User: The target is dipeptidase PepE from Enterobacteriaceae.

Target sequence: MELLLLSNSTLPGKAWLEHALPLIANQLNGRRSAVFIPFAGVTQTWDEYTDKTAEVLAPLGINVTGIHRVADPLAAIEKAEIIIVGGGNTFQLLKESRERGLLAPMADRVKRGALYIGWSARSERAHV

Starting minibinder: MKESIKKLVSDSAENLISEEFIDYMVKNILKIEEDEDLYYYGYETKDIKILAVIDKKDEEYYKN

Predicted starting complex, target first:
Amino acid sequence: MELLLLSNSTLPGKAWLEHALPLIANQLNGRRSAVFIPFAGVTQTWDEYTDKTAEVLAPLGINVTGIHRVADPLAAIEKAEIIIVGGGNTFQLLKESRERGLLAPMADRVKRGALYIGWSARSERAHV
Amino acid sequence: MKESIKKLVSDSAENLISEEFIDYMVKNILKIEEDEDLYYYGYETKDIKILAVIDKKDEEYYKN
Repeated sequence: MELLLLSNSTLPGKAWLEHALPLIANQLNGRRSAVFIPFAGVTQTWDEYTDKTAEVLAPLGINVTGIHRVADPLAAIEKAEIIIVGGGNTFQLLKESRERGLLAPMADRVKRGALYIGWSARSERAHV
Repeated sequence: MKESIKKLVSDSAENLISEEFIDYMVKNILKIEEDEDLYYYGYETKDIKILAVIDKKDEEYYKN
């Protein structure tokens, strides 16, 4: 199981997630396909959060799919090489993820070798 | 220092690792690198690899 956790999504004077890009690139190990979990987002729509994440990670060769946009979320998680969880409202994140049955599938996928990337709610709250 | 890591892991990866393991991991995690703005903490066994990247301002927050 591999976890990359960031307390902050933006550093002063840098673009959103800019400081994380070298760290992500260093841990990719040939992984390219990602699912993004946007449910913590409260300051932007889930589509906006997903699109922002996809744009930032595209230069690394990562393909990002928002889990809320797919017809079969469980199949998408099972196939994902990377699982990305955006920060924000942690209660909303857990509530939506549990109601959609995603918690166990995500945990199982990461235990079987998907890279997990997450940043904290404090990082998102700083932009409110 | 250790409180900020515990909070980060609890906030961002609670579903993946138990509270018992979080406490154990925090006691054994090592600072592996530091730059002007960030601390980098690493924990690695044969089964798990964690890189926790902590904003130094978040460390000051937890010292109070």

Model: Every structure and change in binding here is predicted, not measured.

User: If we swap in A13T/I50R/D55N, does the binder hold onto the target any differently?

Model: Yes, it is predicted to lose hold badly. In the starting parent, Ala13 and Ile50 rest against target Leu5 and Leu3, while Asp55 hydrogen-bonds to target Ser7 and Asn8. The candidate cannot be placed reliably. Putting arginine's charge against a leucine is a plausible cause, though no mutation is isolated.

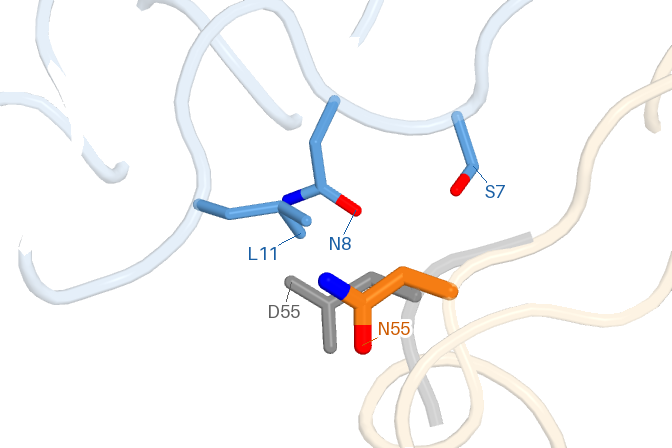
D55N by target Ser7, Asn8 and Leu11, with the old side chain gray, the new one orange and target residues blue. The close-ups each come from a single predicted structure, whose polar contacts are dashed; only those that persist from model to model count as bonds in the text.

User: Quick sanity check on D37Q/D47E/K57E: gain, loss, or wash?

Model: A predicted gain, making this the parent. Binder Gln37 only grazes target Leu11, where aspartate packed, Glu47 keeps the backbone bond to target Met1, and Glu57 gives up a faint touch on target Pro12. The binder's first helix also changes partners, with Ala13 meeting target Tyr116 and Leu16 reaching target Leu103. These exchanges don't clearly explain the gain.

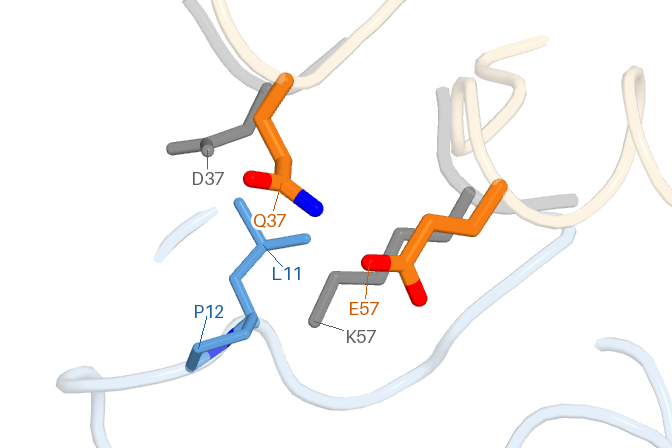
D37Q and K57E near target Leu11 and Pro12.

User: Will S10K/Y40F/I48V let the binder engage the target more strongly?

Model: No, less strongly, as modelled. Binder position 10 stays off the target, Phe40 meets target Leu23 as tyrosine did, and Val48 settles against target Met1. The cost may be indirect: binder Leu16 loses target Leu103, and binder Lys49 loses target Glu2 and Gln27.

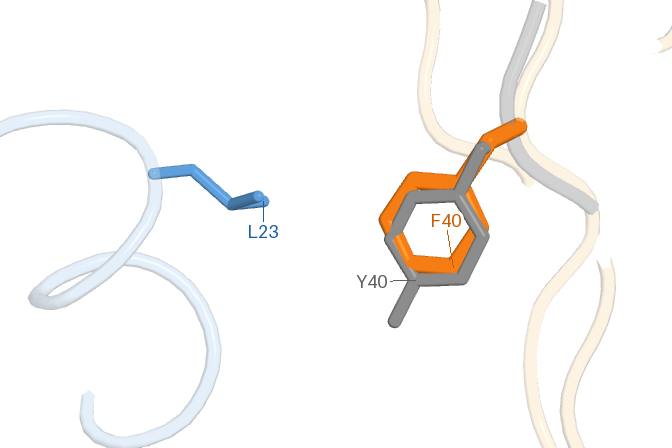
Y40F beside target Leu23.

User: Give me a call on V9I/E47F/I48V/A52E: keep, cut, or indifferent?

Model: Cut; predicted binding worsens sharply, with no dependable placement. The parent's Val9 and Ala52 brush target Leu5, while its Glu47 and Ile48 lie by target Met1. A larger, charged residue at 52 may fit poorly near that leucine, but the other mutations could contribute.

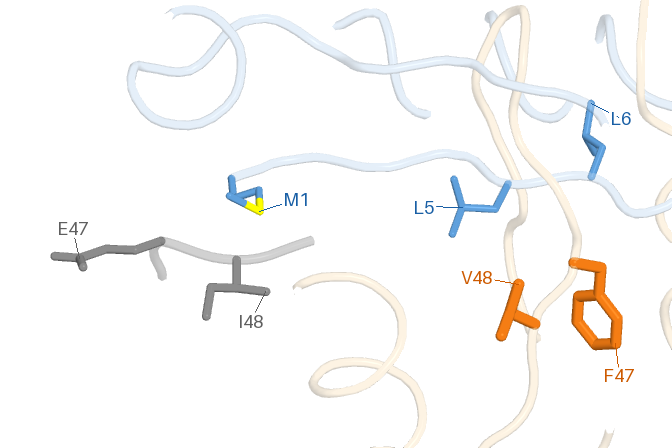
E47F and I48V laid onto the parent's pose, with target Met1, Leu5 and Leu6.

User: Tag K7E/L8F/V53K with one of: better, worse, tie.

Model: Worse, by a wide predicted margin, and no convincing complex emerges. Binder Lys7 has no steady partner, but Leu8 sits against target Ser7. Binder Val53 pairs its backbone with target Leu5 and Ser7 and leans on target Leu6. Lysine probably suits that nonpolar spot badly, and phenylalanine may crowd position 8.

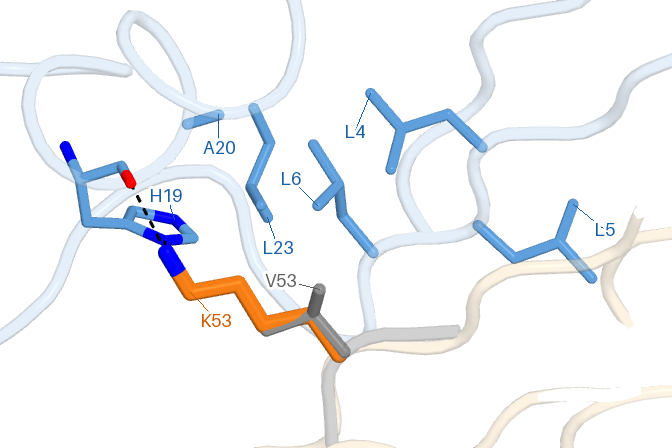
V53K among target Leu4, Leu5, Leu6, His19, Ala20 and Leu23.

User: With I17K/M25E/Y40F swapped in, does the binder hold on any differently?

Model: Yes, its computed hold is far weaker. Binder Ile17 nestles against target Leu3 and Met25 skims it, whereas neither charged replacement keeps a steady contact. Phe40 still meets target Leu23, but binder Leu16 loses target Leu103 and Met106. Removing nonpolar support may unsettle the neighboring helix.

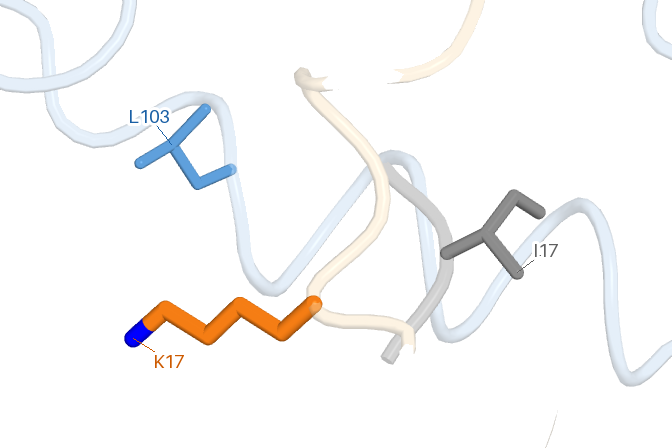
I17K near target Leu103, with the parent laid onto the candidate's pose.

User: A13P/E14A/L51I: gain, loss, or wash?

Model: A predicted loss, despite new contacts from binder Pro13 to target Val85 and Leu93, and from Ala14 to target Met106. Binder Ile51 keeps the backbone pairing and target Leu4 but no longer reaches target Leu23. Proline may also distort the binder's first helix, whose Asn15 and Leu16 lose target Leu94 and Leu103, respectively.

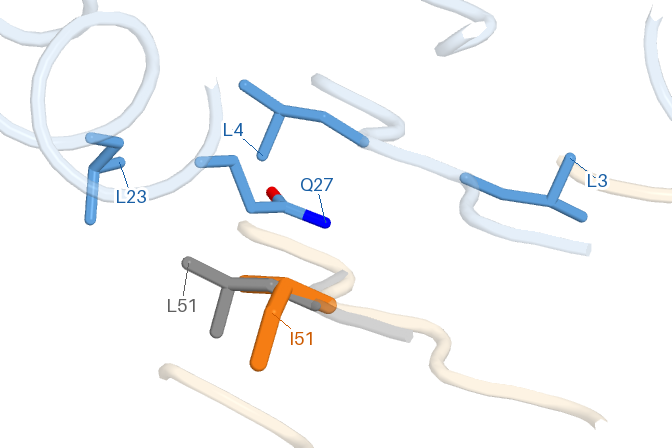
L51I with target Leu3, Leu4, Leu23 and Gln27.

User: Will K7L/L16R/A52H make the binder engage more strongly?

Model: No, far less strongly in the prediction, which finds no trustworthy arrangement. The parent's Leu16 sits among target Leu103, Met106 and Tyr116, a hydrophobic patch likely to resist arginine. Histidine may also be too bulky where binder Ala52 grazes target Leu5.

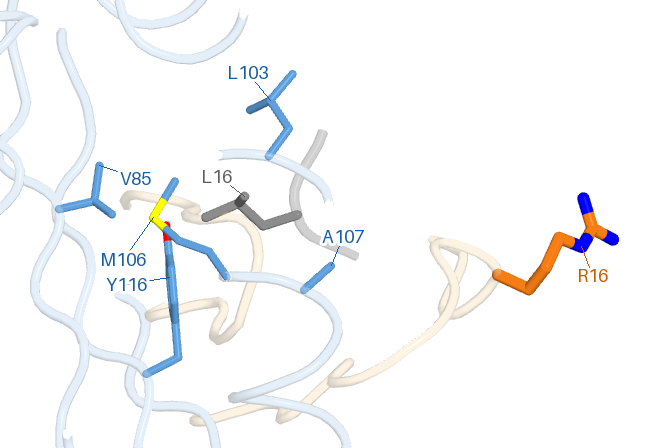
L16R laid onto the parent's pose, with target Val85, Leu103, Met106, Ala107 and Tyr116.

User: Your call on S12T/Y40I/A52V/D55A: keep, cut, or indifferent?

Model: Keep; predicted binding improves, and this becomes the parent. Binder Thr12 retains the backbone hydrogen bond to target Tyr116 and, one methyl larger, adds packing against target Trp119 and Ser120. Ile40 still meets target Leu23, and Val52 still skims target Leu5. Ala55 loses target Asn8 but keeps its backbone bond to target Ser7. Threonine's fuller fit may help, though the credit belongs to the set.

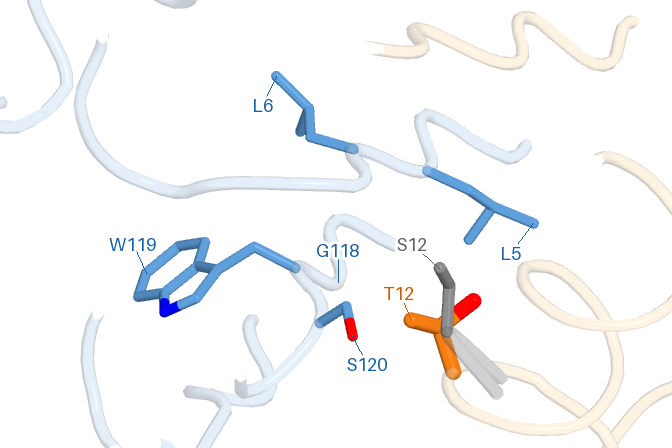
S12T with target Leu5, Leu6, Gly118, Trp119 and Ser120.

User: Tag I48L/L51K/E57L: better, worse, or tie.

Model: Much worse, as predicted, with its position on the target unresolved. Binder Leu51 pairs with the backbone of target Leu3 and Leu5 and rests on target Leu4, so lysine there probably buries a charge. Leucine at 57 also cannot make the side-chain hydrogen bonds available to Glu57, which in this parent bonds to target Asn8.

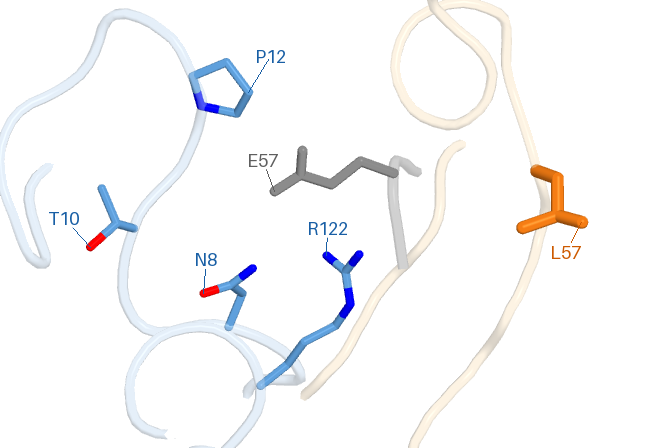
E57L laid onto the parent's pose, with target Asn8, Thr10, Pro12 and Arg122.

User: Does swapping in N15H/E47G/K49N/D58E change the binder's hold?

Model: Yes, the expected hold drops steeply, leaving no credible complex. The parent's Glu47 and Lys49 pair with the target's first strand, Asn15 bonds to the backbone of target Leu103, and Asp58 links target Ser7, Asn8 and Arg122. Glycine and asparagine may loosen the strand pairing, while the longer glutamate may misalign those polar links.

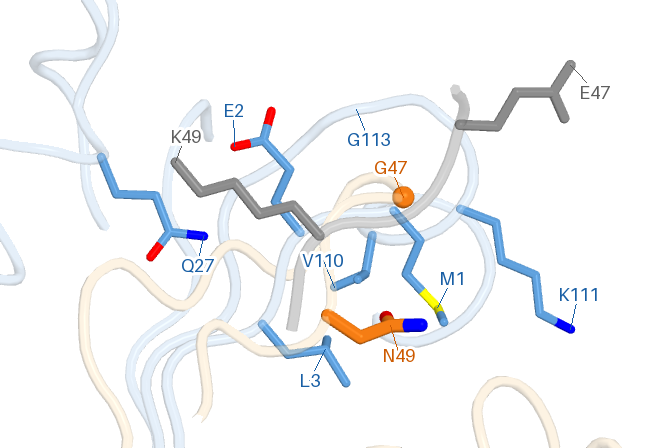
K49N and E47G laid onto the parent's pose, near target Met1, Glu2, Leu3 and Gln27.

User: Quick check on E47I/V53P/I54M: gain, loss, or wash?

Model: A large predicted loss, without a reliable structure. The parent's Val53 makes backbone hydrogen bonds with target Leu5 and Ser7. Proline lacks an amide hydrogen, so it likely breaks that pairing, although the mutations at 47 and 54 cannot be cleared.

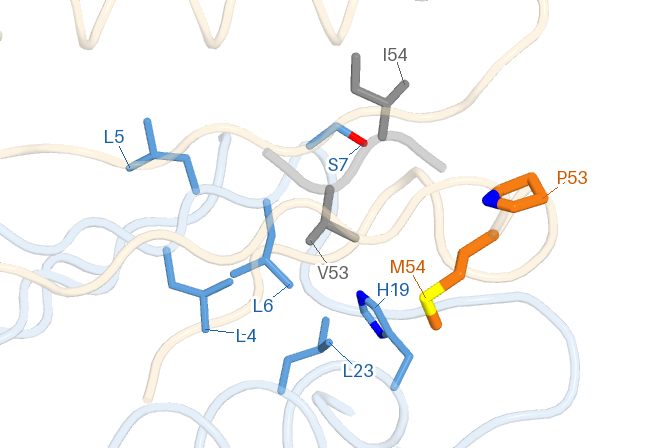
V53P and I54M laid onto the parent's pose, with target Leu4 through Ser7, His19 and Leu23.

User: Will D11P/L16E/L38Y/K49I let it engage more strongly?

Model: No, much less strongly by prediction, and where it sits is uncertain. Glutamate brings charge to where binder Leu16 meets target Ala107, Val110 and Tyr116. Proline may kink the first helix, and tyrosine may overfill the place of binder Leu38 by target Leu11 and His19. Any of these could be responsible.

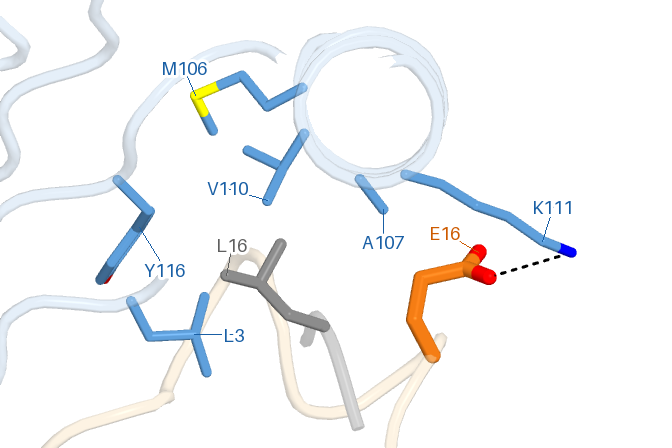
L16E among target Leu3, Met106, Ala107, Val110, Lys111 and Tyr116.

User: Keep, cut, or indifferent on Q37G/G42A/E47D/I54L?

Model: Cut; modelled binding worsens. In this parent, Gln37 lies against target Leu11 and hydrogen-bonds to the backbone of target Pro12, while glycine keeps only a slight touch on Leu11. Contacts at the other mutated positions are unchanged, so the missing glutamine is a reasonable suspect.

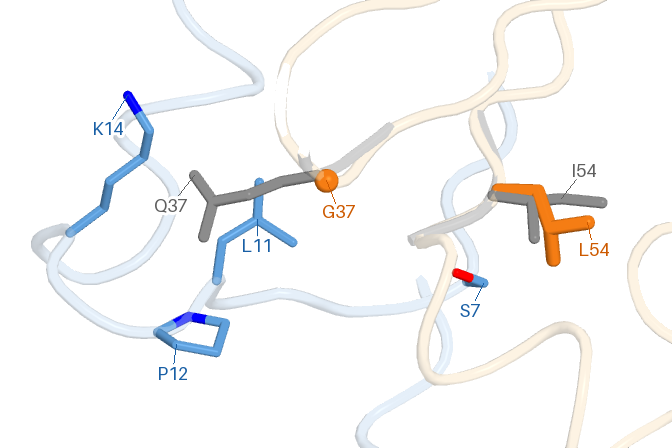
Q37G and I54L with target Ser7, Leu11, Pro12 and Lys14.

User: Which tag fits D11Q/E14G/I48V: better, worse, or tie?

Model: Better in the prediction, so it becomes the parent. Binder Asp11 only grazes target Thr90, whereas the longer Gln11 hydrogen-bonds to target Arg125. Gly14 has no steady partner, and binder Val48 and Phe21 now close against target Met1. These gains may outweigh a lost contact with target Ser120 and a lost hydrogen bond to target Leu103. I48V also appears in losing candidates, so it guarantees nothing.

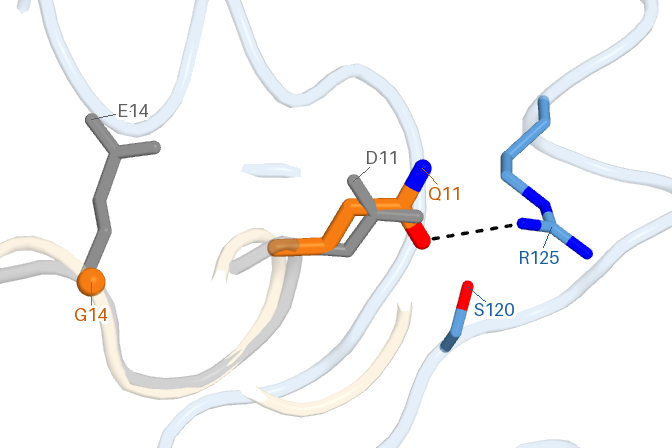
D11Q and E14G with target Ser120 and Arg125.

User: If we swap in N15E/E20K/I50V, is the hold any different?

Model: Not really; it is predicted to be about the same, and the parent stays. Binder Glu15 trades target Leu103 for Leu94 and a salt bridge with target Arg98. Val50 meets target Leu3 as isoleucine did, and Lys20 makes no lasting contact. A new salt bridge need not bring a net gain.

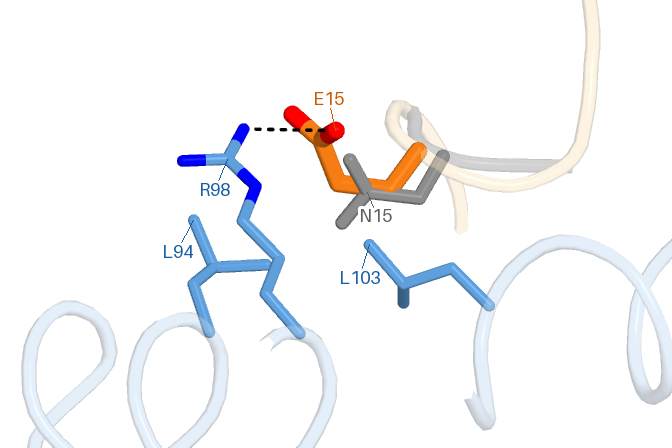
N15E with target Leu94, Arg98 and Leu103.

User: Sanity check on L8M/I17Q/L38V/I50P: gain, loss, or wash?

Model: A heavy computed loss, with no settled placement. Each mutation alters a packing residue: binder Leu8 on target Leu6 and Ser7, Ile17 on target Met1, Leu38 on target Leu11 and His19, and Ile50 on target Leu3. Proline in the pairing strand and polar glutamine at 17 are plausible causes.

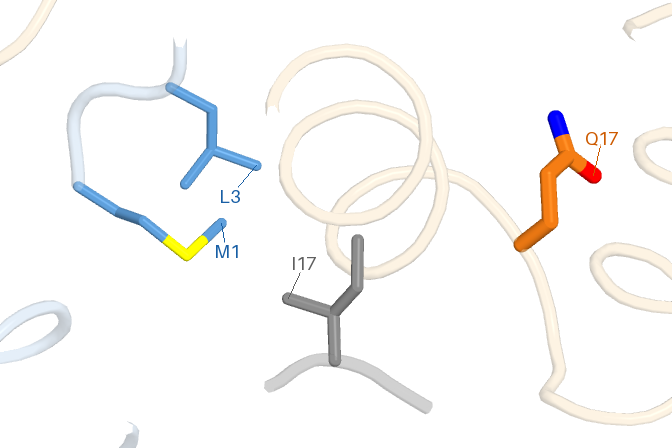
I17Q laid onto the parent's pose, with target Met1 and Leu3.

User: Will E3K/N15P/E47K let the binder engage more strongly?

Model: No, about as strongly, as modelled, so the parent is unchanged. Binder Pro15 keeps target Leu103 and adds Leu94; proline may be tolerable this near the helix's end. Lys3 stays off the target, and Lys47 keeps the bond to target Met1 despite reversing the charge, presumably because that bond uses the backbone.

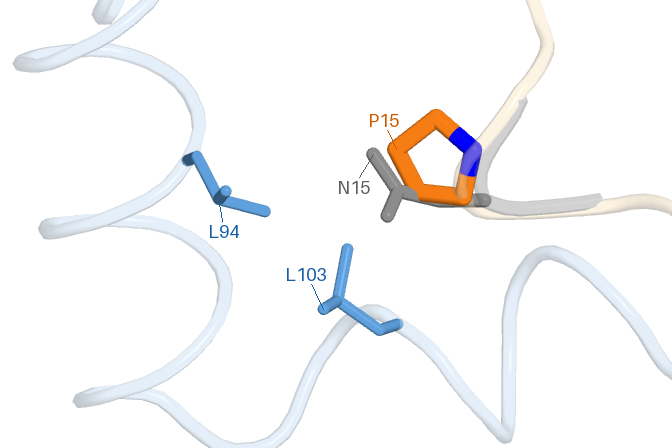
N15P beside target Leu94 and Leu103.

User: Give me a call on Q11K/L51I/Y61F: keep, cut, or indifferent?

Model: Indifferent; predicted binding is flat, and the parent stands. Binder Lys11 hydrogen-bonds to target Ser120 instead of Arg125, Ile51 preserves the strand pairing and its contact with target Leu4, and Phe61 loses tyrosine's contact with target Arg122. The mutations may each be mild, or may offset one another.

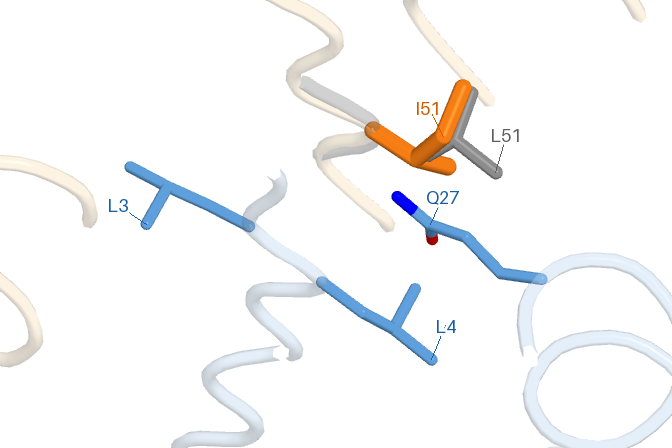
L51I with target Leu3, Leu4 and Gln27.

User: Which design comes out best overall?

Model: The one carrying D37Q/D47E/K57E, S12T/Y40I/A52V/D55A and D11Q/E14G/I48V. It is predicted to bind far better than the start, with a confidently modelled interface.

Final sequence: MKESIKKLVSQTAGNLISEEFIDYMVKNILKIEEDEQLYIYGYETKEVKILVVIAKEDEEYYKN

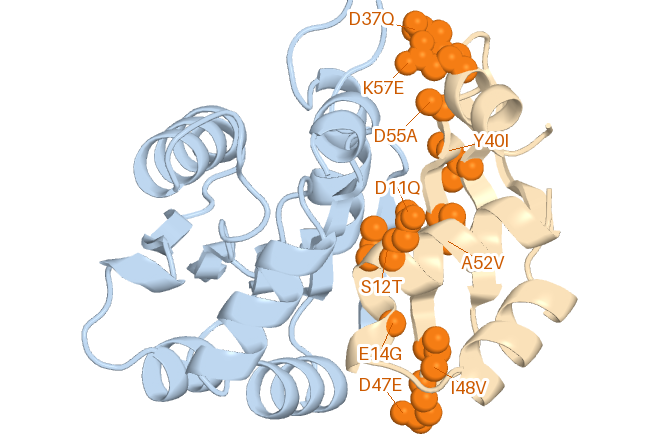
The final complex, with the target pale blue, the binder pale orange and side chains that differ from the start as orange spheres.

User: What does this target want from a binder?

Model: The predictions favor a binder strand whose backbone at 47, 49, 51 and 53 pairs with target Met1, Leu3, Leu5 and Ser7. Position 47 accepts either charge, while 48, 50, 51 and 53 suit branched nonpolar side chains. Around that strand, they favor binder Leu8 by target Leu6, Thr12 by target Trp119, Leu16 by target Ala107 and Tyr116, Ile17 by target Met1, and Leu38 and Ile40 by target Leu11 and Leu23.

Polar groups fit at the edges: binder Gln11 to target Arg125, Gln37 to target Pro12, Glu57 to target Asn8, and Asp58 to target Ser7 and Arg122. Binder position 15 appears permissive.

The predictions disfavor charge at binder positions 16, 17 and 50 through 53, and proline within the pairing strand or at 11 and 13. Because every candidate combines mutations, these single-position preferences remain inferences.